The most distinctive residue of this site on endopeptidase La, from Actinomycetes, was a helical leucine lying in a stretch of chain crowded with glutamates and aspartates. An antibody Fv placed there faced hydrophobic surface and negative charge side by side.

Target sequence: MHIHFPAGAVPKDGPSAGVTMTTALASLLSGRQVRTDVAMTGEVSLTGRVLPIGGVKQKLLAAHRAGITTVVIPKRNEPDLDDVPAEILEKLEIHPVTDVRQVLEIALSSADVPVTAAA

Starting Fv: VH: QVQLQQWGAGLLKPSETLSLTCAVYGGSIRRRSWSWIRQPPGKGLEWIGEIDPFLKTNYNPSLKSRVTMSVDTSKNQFSLKVSSVTAADTAVYFCARHLSPGHAMNVWGKGTTVTVSS VL: QSVLTQPPSASGTPGQRVSISCSGSSSNIGDSRVWWYQQLPGTAPKLLIFFNNKRPSGVPDRFSGSKSGTSASLAISGLRSEDEADYYCAAYDDSLKAIVFGTGTKVTVL

Computed backbone of the complex, before any changes:
């Protein structure tokens, strides 16, 4: 499975590896596809908490340039939105999250469209 | 481009249950937060409650015991019920879409006048 | 019912600057973002300011918002007759787990 920040920002390796990697693993184990219309960032702690990261403004701008309209960010990064232009904020569906399960509910397709089943 | 159309019974007697519905056009009800807000005649705005993208509800503490919100994703609609109404529940009721959970509501319905007779 | 306090009225002549205060507490304005609504008579509220000082598309730049401590302010520069409306601040209150609105300010253009 290929997970990558769909921002069209070719030089980027993707969002925070913790959230992206966790979502990829959950997709594989559940058989649910990762949505291609969602950008995500953040780091996951050992207890499943979503931790803040740097560069949120630049990641939102990149997502917007790529035509992505749904973005998941760490709740603790919500203050960084103060530096984002209003026209970007009103066009993005921004989900500040505290728990990795919230990331998965947003980023994975419904259970009725499985990708791979662990059997 | 998202538009909200709301409807429901406009005249109620005391003790009845107020029931309102809001339909979403030009967008999906999924993965958004939705609220009901009311405004008594000549008075300010009062937030009633919100239902978030995970279908978790959060209600105004002053109304919580009488309020239920729900979503029907197949119809792209969400609803409000307020039980045991009194004249104090007379107001214009608005549905609205949030920019994000717990924050500004950027798309509003046109309002539904509800009158509870005395 | 409201935990955010606004002056009941404000007025000015065309071209003047009008400011509307919004006083809250550490559990709402002090801890969260403020937004503002304009409500013309007989209409639904319209989002005027969000994230303390951001304007939605279509809102003129003569409207500006600010926040300091537990208070917020909406300013209308270059006042016009069409600005005659009711204005409400709003914020999330973490102690109530609720969105709270200000008491409302009627702006009159003289």
């Amino acid at each position: 499975m290929h997970i990558h920040f769909p921002a069209g920002a070719v030089p980027k390796d993707g969002p925070s590896a913790g959230v992206t990697m966790t979502t990829a693993l959950a997709s594989l184990l559940s058989g649910r596809q990762v949505r291609t219309d969602v950008a995500m960032t953040g780091e996951v702690s050992l207890t499943g908490r979503v931790l803040p990261i740097g560069g949120v403004k630049q990641k939102l701008l990149a997502a917007h340039r790529a035509g992505i309209t749904t973005v998941v960010i760490p709740k603790r990064n919500e203050p960084d939105l103060d530096d984002v232009p209003a026209e970007i904020l009103e066009k993005l569906e921004i989900h500040p999250v505290t728990d990795v399960r919230q990331v998965l509910e947003i980023a994975l397709s419904s259970a009725d469209v499985p990708v791979t089943a662990a059997a | 481009q998202v538009q909200l159309q709301q409807w429901g019974a406009g005249l109620l007697k005391p003790s009845e249950t107020l029931s309102l519905t809001c339909a979403v056009y030009g967008g999906s009800i999924r993965r958004r937060s939705w609220s009901w807000i009311r405004q008594p005649p000549g008075k300010g705005l009062e937030w009633i409650g919100e239902i978030d993208p995970f279908l978790k509800t959060n209600y105004n503490p002053s109304l919580k015991s009488r309020v239920t919100m729900s979503v029907d994703t197949s119809k792209n609609q969400f609803s409000l019920k307020v039980s045991s109404v009194t004249a104090a529940d007379t107001a214009v009721y608005f549905c609205a879409r949030h920019l994000s959970p717990g924050h500004a509501m950027n798309v509003w319905g046109k309002g539904t006048t509800v009158t509870v007779s005395s | 019912q409201s935990v955010l306090t606004q002056p009941p009225s404000a007025s000015g002549t065309p071209g003047q600057r009008v400011s509307i205060s919004c006083s809250g507490s550490s559990s709402n304005i002090g801890d969260s973002r403020v937004w503002w609504y304009q409500q013309l008579p007989g209409t639904a509220p319209k989002l005027l300011i969000f994230f303390n000082n951001k304007r939605p598309s279509g809102v003129p730049d003569r409207f500006s918002g600010s926040k300091s401590g537990t208070s917020a302010s909406l300013a209308i520069s270059g006042l016009r007759s069409e600005d005659e409306a009711d204005y409400y601040c709003a914020a999330y209150d973490d102690s109530l787990k609720a969105i709270v609105f200000g008491t409302g300010t009627k702006v009159t253009v003289l």

All structures and binding outcomes described here were computed, not measured. Numbering runs sequentially along each chain rather than by an antibody scheme. Binder residues are labelled VH or VL, and numbered residues without a label belong to the target.

In the starting model that leucine, Leu89, lay against VL Phe50, VL Phe51 and VL Lys54. Among the acids, Glu78 was hydrogen-bonded to VH His103, Asp82 was paired with VL Arg33, and Glu90 was hydrogen-bonded to VL Ser57. VH also covered the strand bearing Glu93 and His95 and reached the helix beyond it. This design was the first incumbent, the best so far, and each mutant was built on and compared with the incumbent of the moment.

## Mutant 1: VL P56Y

VL P56Y, in CDR-L2, was predicted to be harmless but no improvement, so the incumbent stayed. The proline had only grazed Glu90, whereas the tyrosine rested against it. Elsewhere, VH Pro53 left His95 and VH His103 lost its hydrogen bond to Glu78, which may have cancelled the gain.

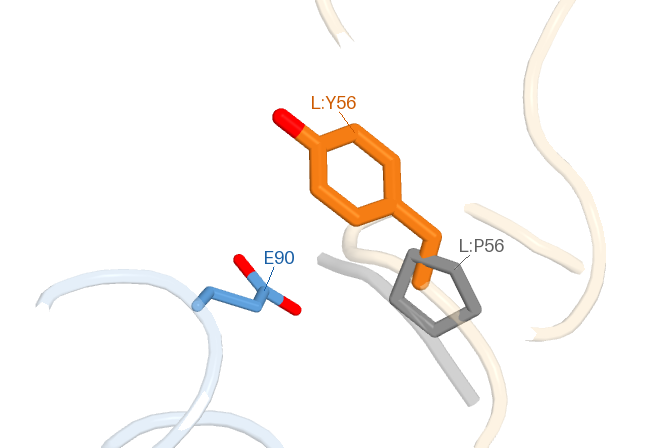
VL P56Y beside Glu90, with the old side chain in gray, the new one in orange and the target residue in blue. In every panel, a dashed line is a polar contact in that particular model; only those that persist from model to model count as bonds in the text.

## Mutant 2: VH S28F

With VH S28F, in CDR-H1, the modelled interface improved, and the mutant became the incumbent. The serine had made no lasting contact, and the phenylalanine merely brushed Asp112. Meanwhile the salt bridge from VH Arg32 to Glu93 disappeared, as did the contacts of VH Pro53 with His95 and VH His103 with Glu78. These changes did not explain the improvement.

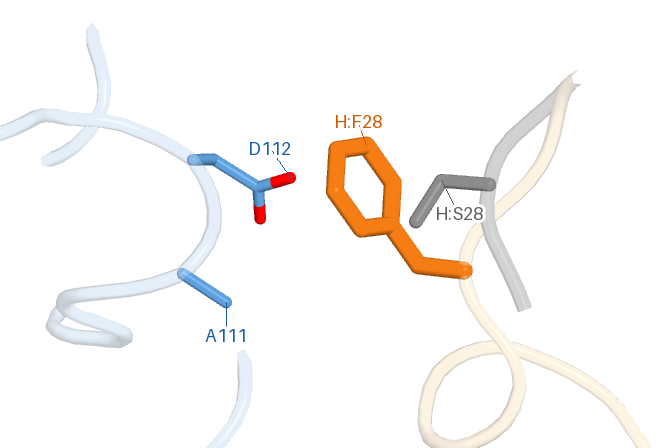
VH S28F with the target's Ala111 and Asp112.

## Mutant 3: VL R33I

The CDR-L1 substitution VL R33I was predicted to destabilize the complex and was dropped. The arginine had formed salt bridges with Glu78 and Asp82 and a hydrogen bond to the Glu78 backbone. Isoleucine still leaned on Glu78, but it had neither a charge nor a side-chain donor to offer these acids. That loss probably outweighed the return of the salt bridge between VH Arg32 and Glu93.

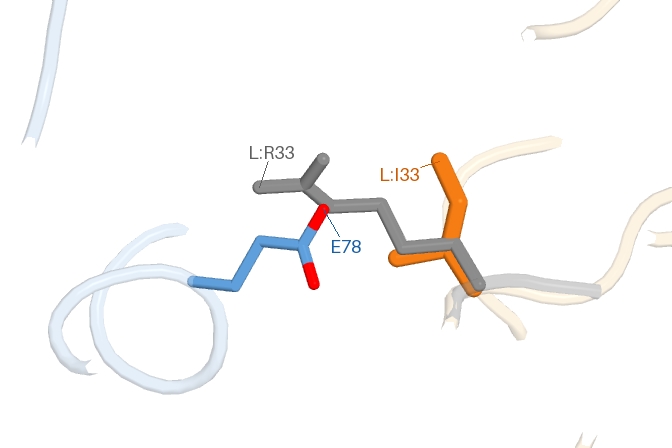
VL R33I near Glu78, with the old binder superimposed on the new pose.

## Mutant 4: VL K54W

VL K54W, in CDR-L2, gave a far poorer predicted binder and was discarded. The lysine had donated hydrogen bonds to the backbone of Asp82 and Val84 while lying along Asp82, Ala86 and Leu89. The mutant could not be placed reliably on the target, so its contacts were unknown. A rigid, bulky indole plausibly could not replace a slender chain that delivered an ammonium group to backbone carbonyls.

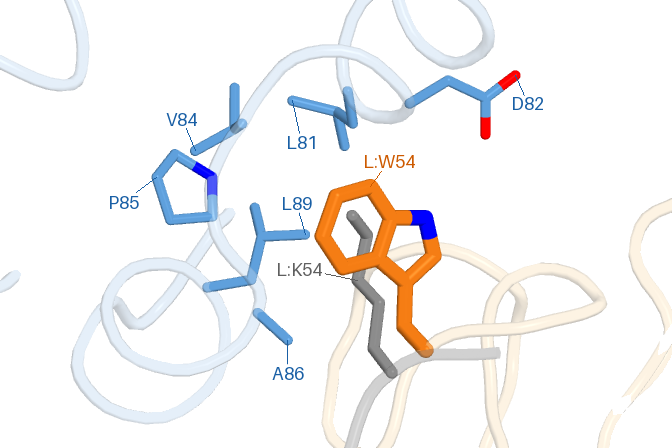
VL K54W with the target's Leu81, Asp82, Val84, Pro85, Ala86 and Leu89.

## Mutant 5: VH L99W

Predicted binding was essentially unchanged by VH L99W, in CDR-H3, and the substitution was not kept. Where leucine had skimmed Leu89 and Glu90, tryptophan pressed against Leu89 and Ile94 and hydrogen-bonded to the Leu89 backbone. VH His103 also regained its bond to Glu78. Why the added contacts brought no advantage was unclear.

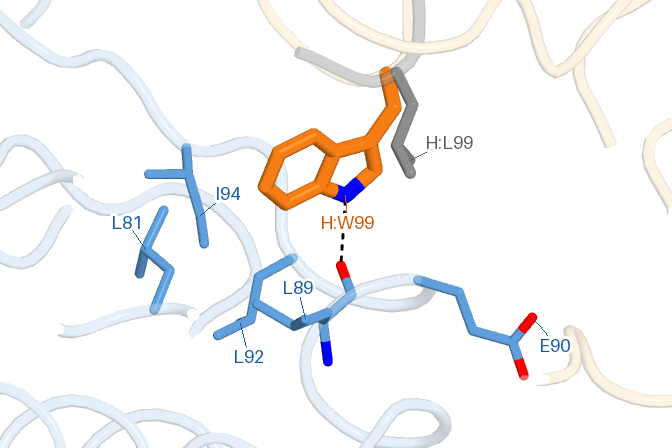
VH L99W among the target's Leu81, Leu89, Glu90, Leu92 and Ile94.

## Mutant 6: VH P53V

The mutant carrying VH P53V, in CDR-H2, was predicted to bind more tightly and took over as incumbent, with VH S28F retained. The proline had by then only a faint contact with Glu105, whereas valine settled against His95 on the target's strand. Its small branched side chain may have suited the histidine ring, and removing proline's backbone constraint may also have helped.

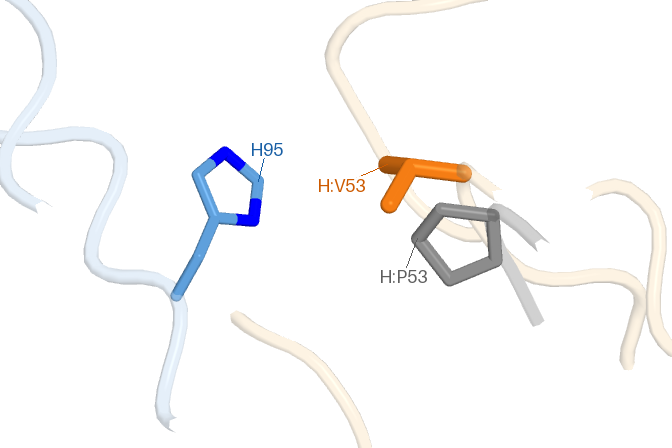
VH P53V next to the target's His95.

## Mutant 7: VL S32N

VL S32N, in CDR-L1, was predicted to be neutral, and the incumbent stood. Neither serine nor asparagine held a steady contact with the target, so exchanging these small polar residues presumably left the interface alone.

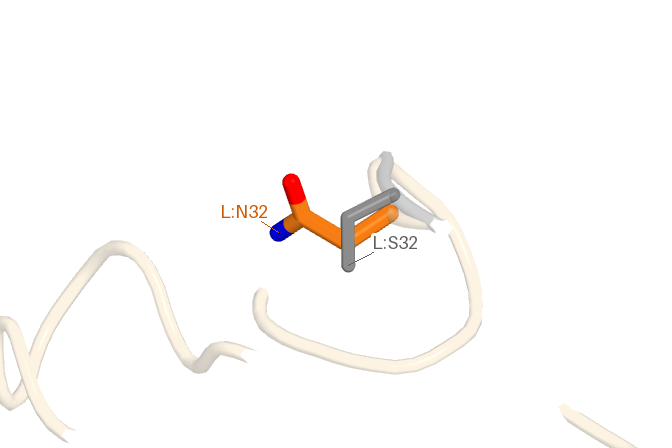
VL S32N, with no target residue near enough to draw.

## Mutant 8: VH R32K

VH R32K, in CDR-H1, was predicted to be harmful and was set aside. Lysine kept the positive charge and lay against Glu93, as arginine had. The visible loss came nearby, where VH Arg30 gave up a salt bridge with Glu105. One inference was that the original arginine helped position its loop, a role that a matching charge need not preserve.

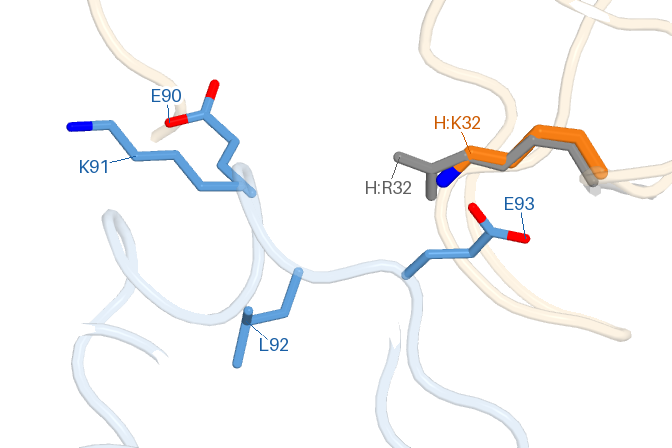
VH R32K with the target's Glu90, Lys91, Leu92 and Glu93.

## Mutant 9: VH P101F

The modelled interface neither improved nor deteriorated appreciably with VH P101F, in CDR-H3, so the proline remained. It had been in glancing contact with Glu78, Ile94 and Pro96, whereas phenylalanine covered the hydrophobic group of Leu81, Leu89, Ile94 and Pro96. However, VH Arg32 drew away from Glu93 and VL Phe50 from Glu90, possibly offsetting the new packing.

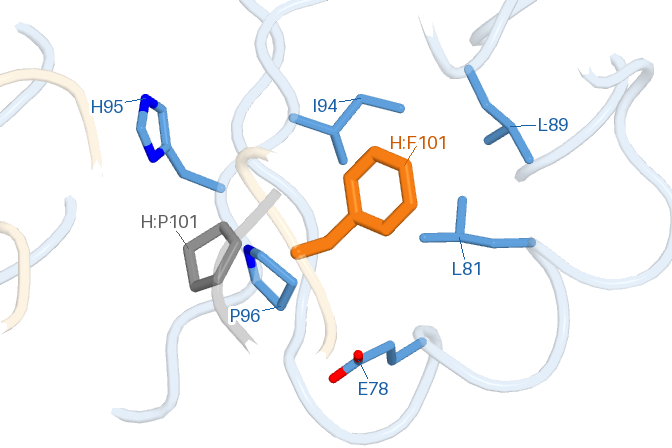
VH P101F facing the target's Glu78, Leu81, Leu89, Ile94, His95 and Pro96.

## Mutant 10: VH S100L

VH S100L, also in CDR-H3, was predicted to stabilize the complex, and it joined VH S28F and VH P53V in a new incumbent. Serine had scarcely reached Ile94, but leucine fitted against Leu81, Ile94 and Pro96. Burying this nonpolar patch under an aliphatic side chain was the likely benefit. VL Phe50 again lost its packing against Glu90, though this time VH Arg32 stayed on Glu93.

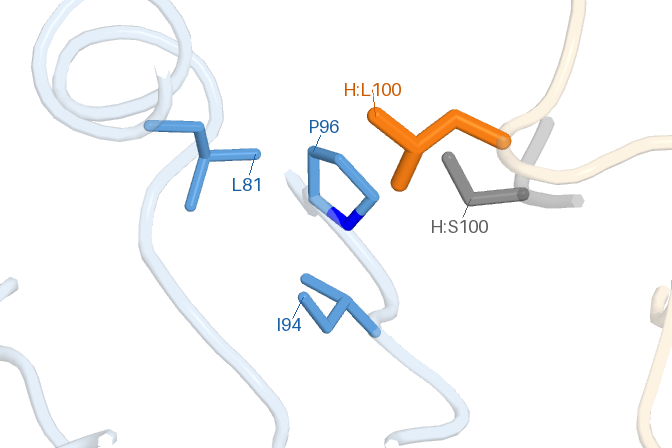
VH S100L with the target's Leu81, Ile94 and Pro96.

## Mutant 11: VL S32N

Made on the new incumbent, VL S32N was again predicted to be harmless, without earning a place. As before, neither side chain engaged the target in any sustained way.

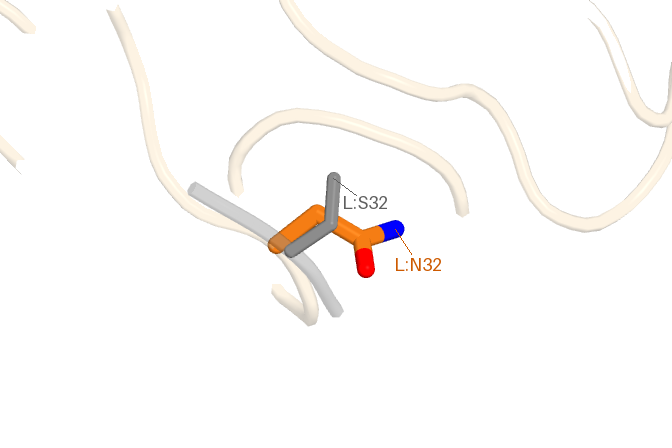
VL S32N in the later background, with no target residue within drawing range.

## Mutant 12: VL R55A

VL R55A, in CDR-L2, was predicted to bind about as tightly as the incumbent and was not adopted. Arginine and alanine alike sat at the fringe of Ala86. Despite the acids in this region, the positive charge here appeared dispensable.

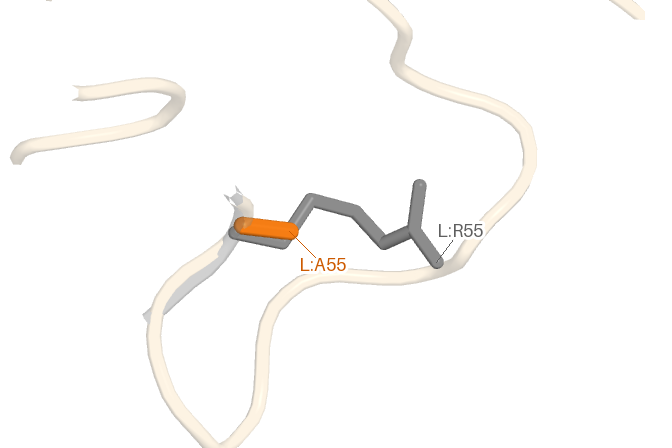
VL R55A, shown without target residues because none lay close enough.

## Mutant 13: VL R55K

VL R55K likewise made little predicted difference, and the arginine stayed. Lysine kept the same marginal contact with Ala86, while VH Phe28 lost the packing against Pro114 that it had in the incumbent. Together with the alanine mutant, this suggested that the side chain at VL position 55 contributed little.

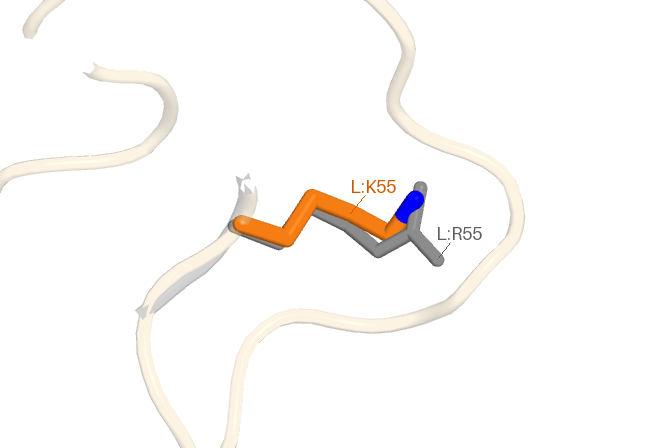
VL R55K, with the target too distant to be drawn.

## Mutant 14: VH F54I

The modelled interface deteriorated with VH F54I, in CDR-H2, and the substitution was rejected. Phenylalanine had spanned Gln102, Glu105 and Ile106 on one face of a helix, but isoleucine reached only Glu105. Hydrophobicity alone was apparently insufficient, and the ring's length and breadth probably let it bridge neighbouring helical turns.

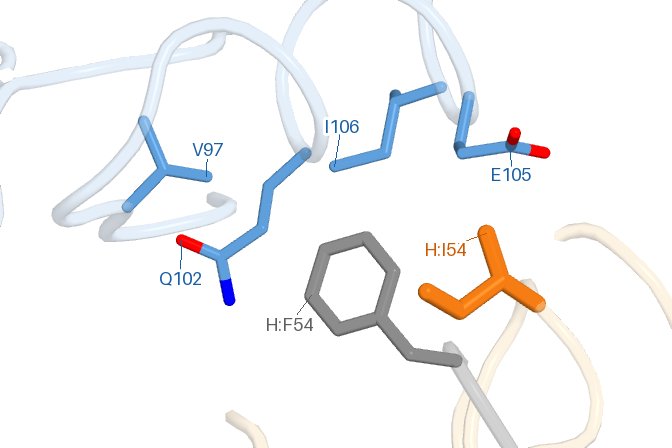
VH F54I with the target's Val97, Gln102, Glu105 and Ile106.

## Mutant 15: VL F50L

The framework substitution VL F50L yielded a comparable predicted binder, leaving the incumbent in place. Phenylalanine had sat firmly on Ala86 and Leu89, which leucine only just reached. VL Lys54 also withdrew from Ala86, and VH Phe28 from Pro114. In possible compensation, VH Leu99 closed in on Leu89 and Glu90, and VL Phe51 on Asp82.

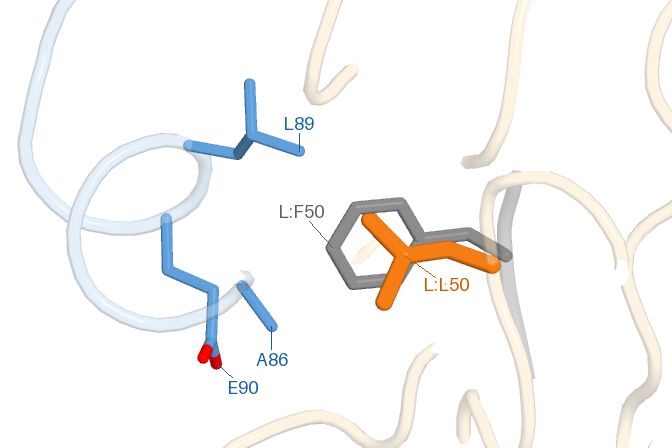
VL F50L beside the target's Ala86, Leu89 and Glu90.

## The final incumbent

The best design overall carried VH S28F, VH P53V and VH S100L. It was a far better predicted binder than the start, and its interface was modelled with confidence.

Final Fv: VH: QVQLQQWGAGLLKPSETLSLTCAVYGGFIRRRSWSWIRQPPGKGLEWIGEIDVFLKTNYNPSLKSRVTMSVDTSKNQFSLKVSSVTAADTAVYFCARHLLPGHAMNVWGKGTTVTVSS VL: QSVLTQPPSASGTPGQRVSISCSGSSSNIGDSRVWWYQQLPGTAPKLLIFFNNKRPSGVPDRFSGSKSGTSASLAISGLRSEDEADYYCAAYDDSLKAIVFGTGTKVTVL

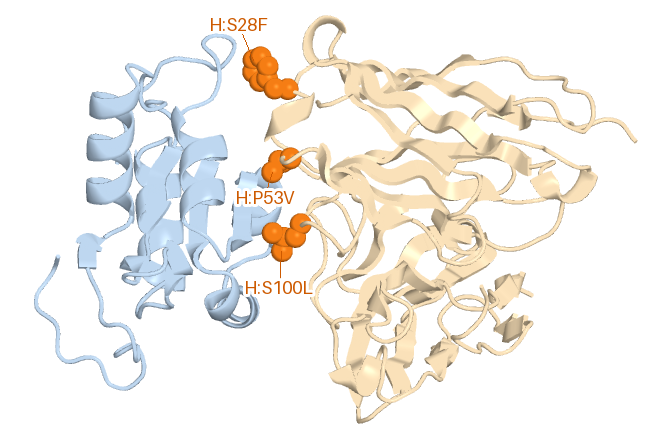
The whole final complex, with the target in pale blue, the binder in pale orange and the side chains that differ from the start as orange spheres.

Along the target's acidic stretch, the predictions favored long cationic side chains with specific partners: VL Arg33 for Glu78 and Asp82, and VL Lys54 for the backbone of Asp82 and Val84. On the less polar surfaces they favored VH Leu100 over Leu81, Ile94 and Pro96, VH Val53 against His95, and the aromatic VH Phe54 across the helix bearing Ile106. They also preferred VH Arg32 beside Glu93 and VH Phe28, which finished against Pro114, although the reasons were less clear. VL Phe51, VL Ser57 and VH His103 made contacts too, but were never varied.

The substitutions to avoid, by these predictions, were hydrophobic replacements for the paired cations, above all tryptophan for VL Lys54, along with the seemingly mild VH R32K and VH F54I. VL positions 32, 50, 55 and 56 tolerated what was tried, and larger aromatics at VH positions 99 and 101 added contact without improving predicted binding.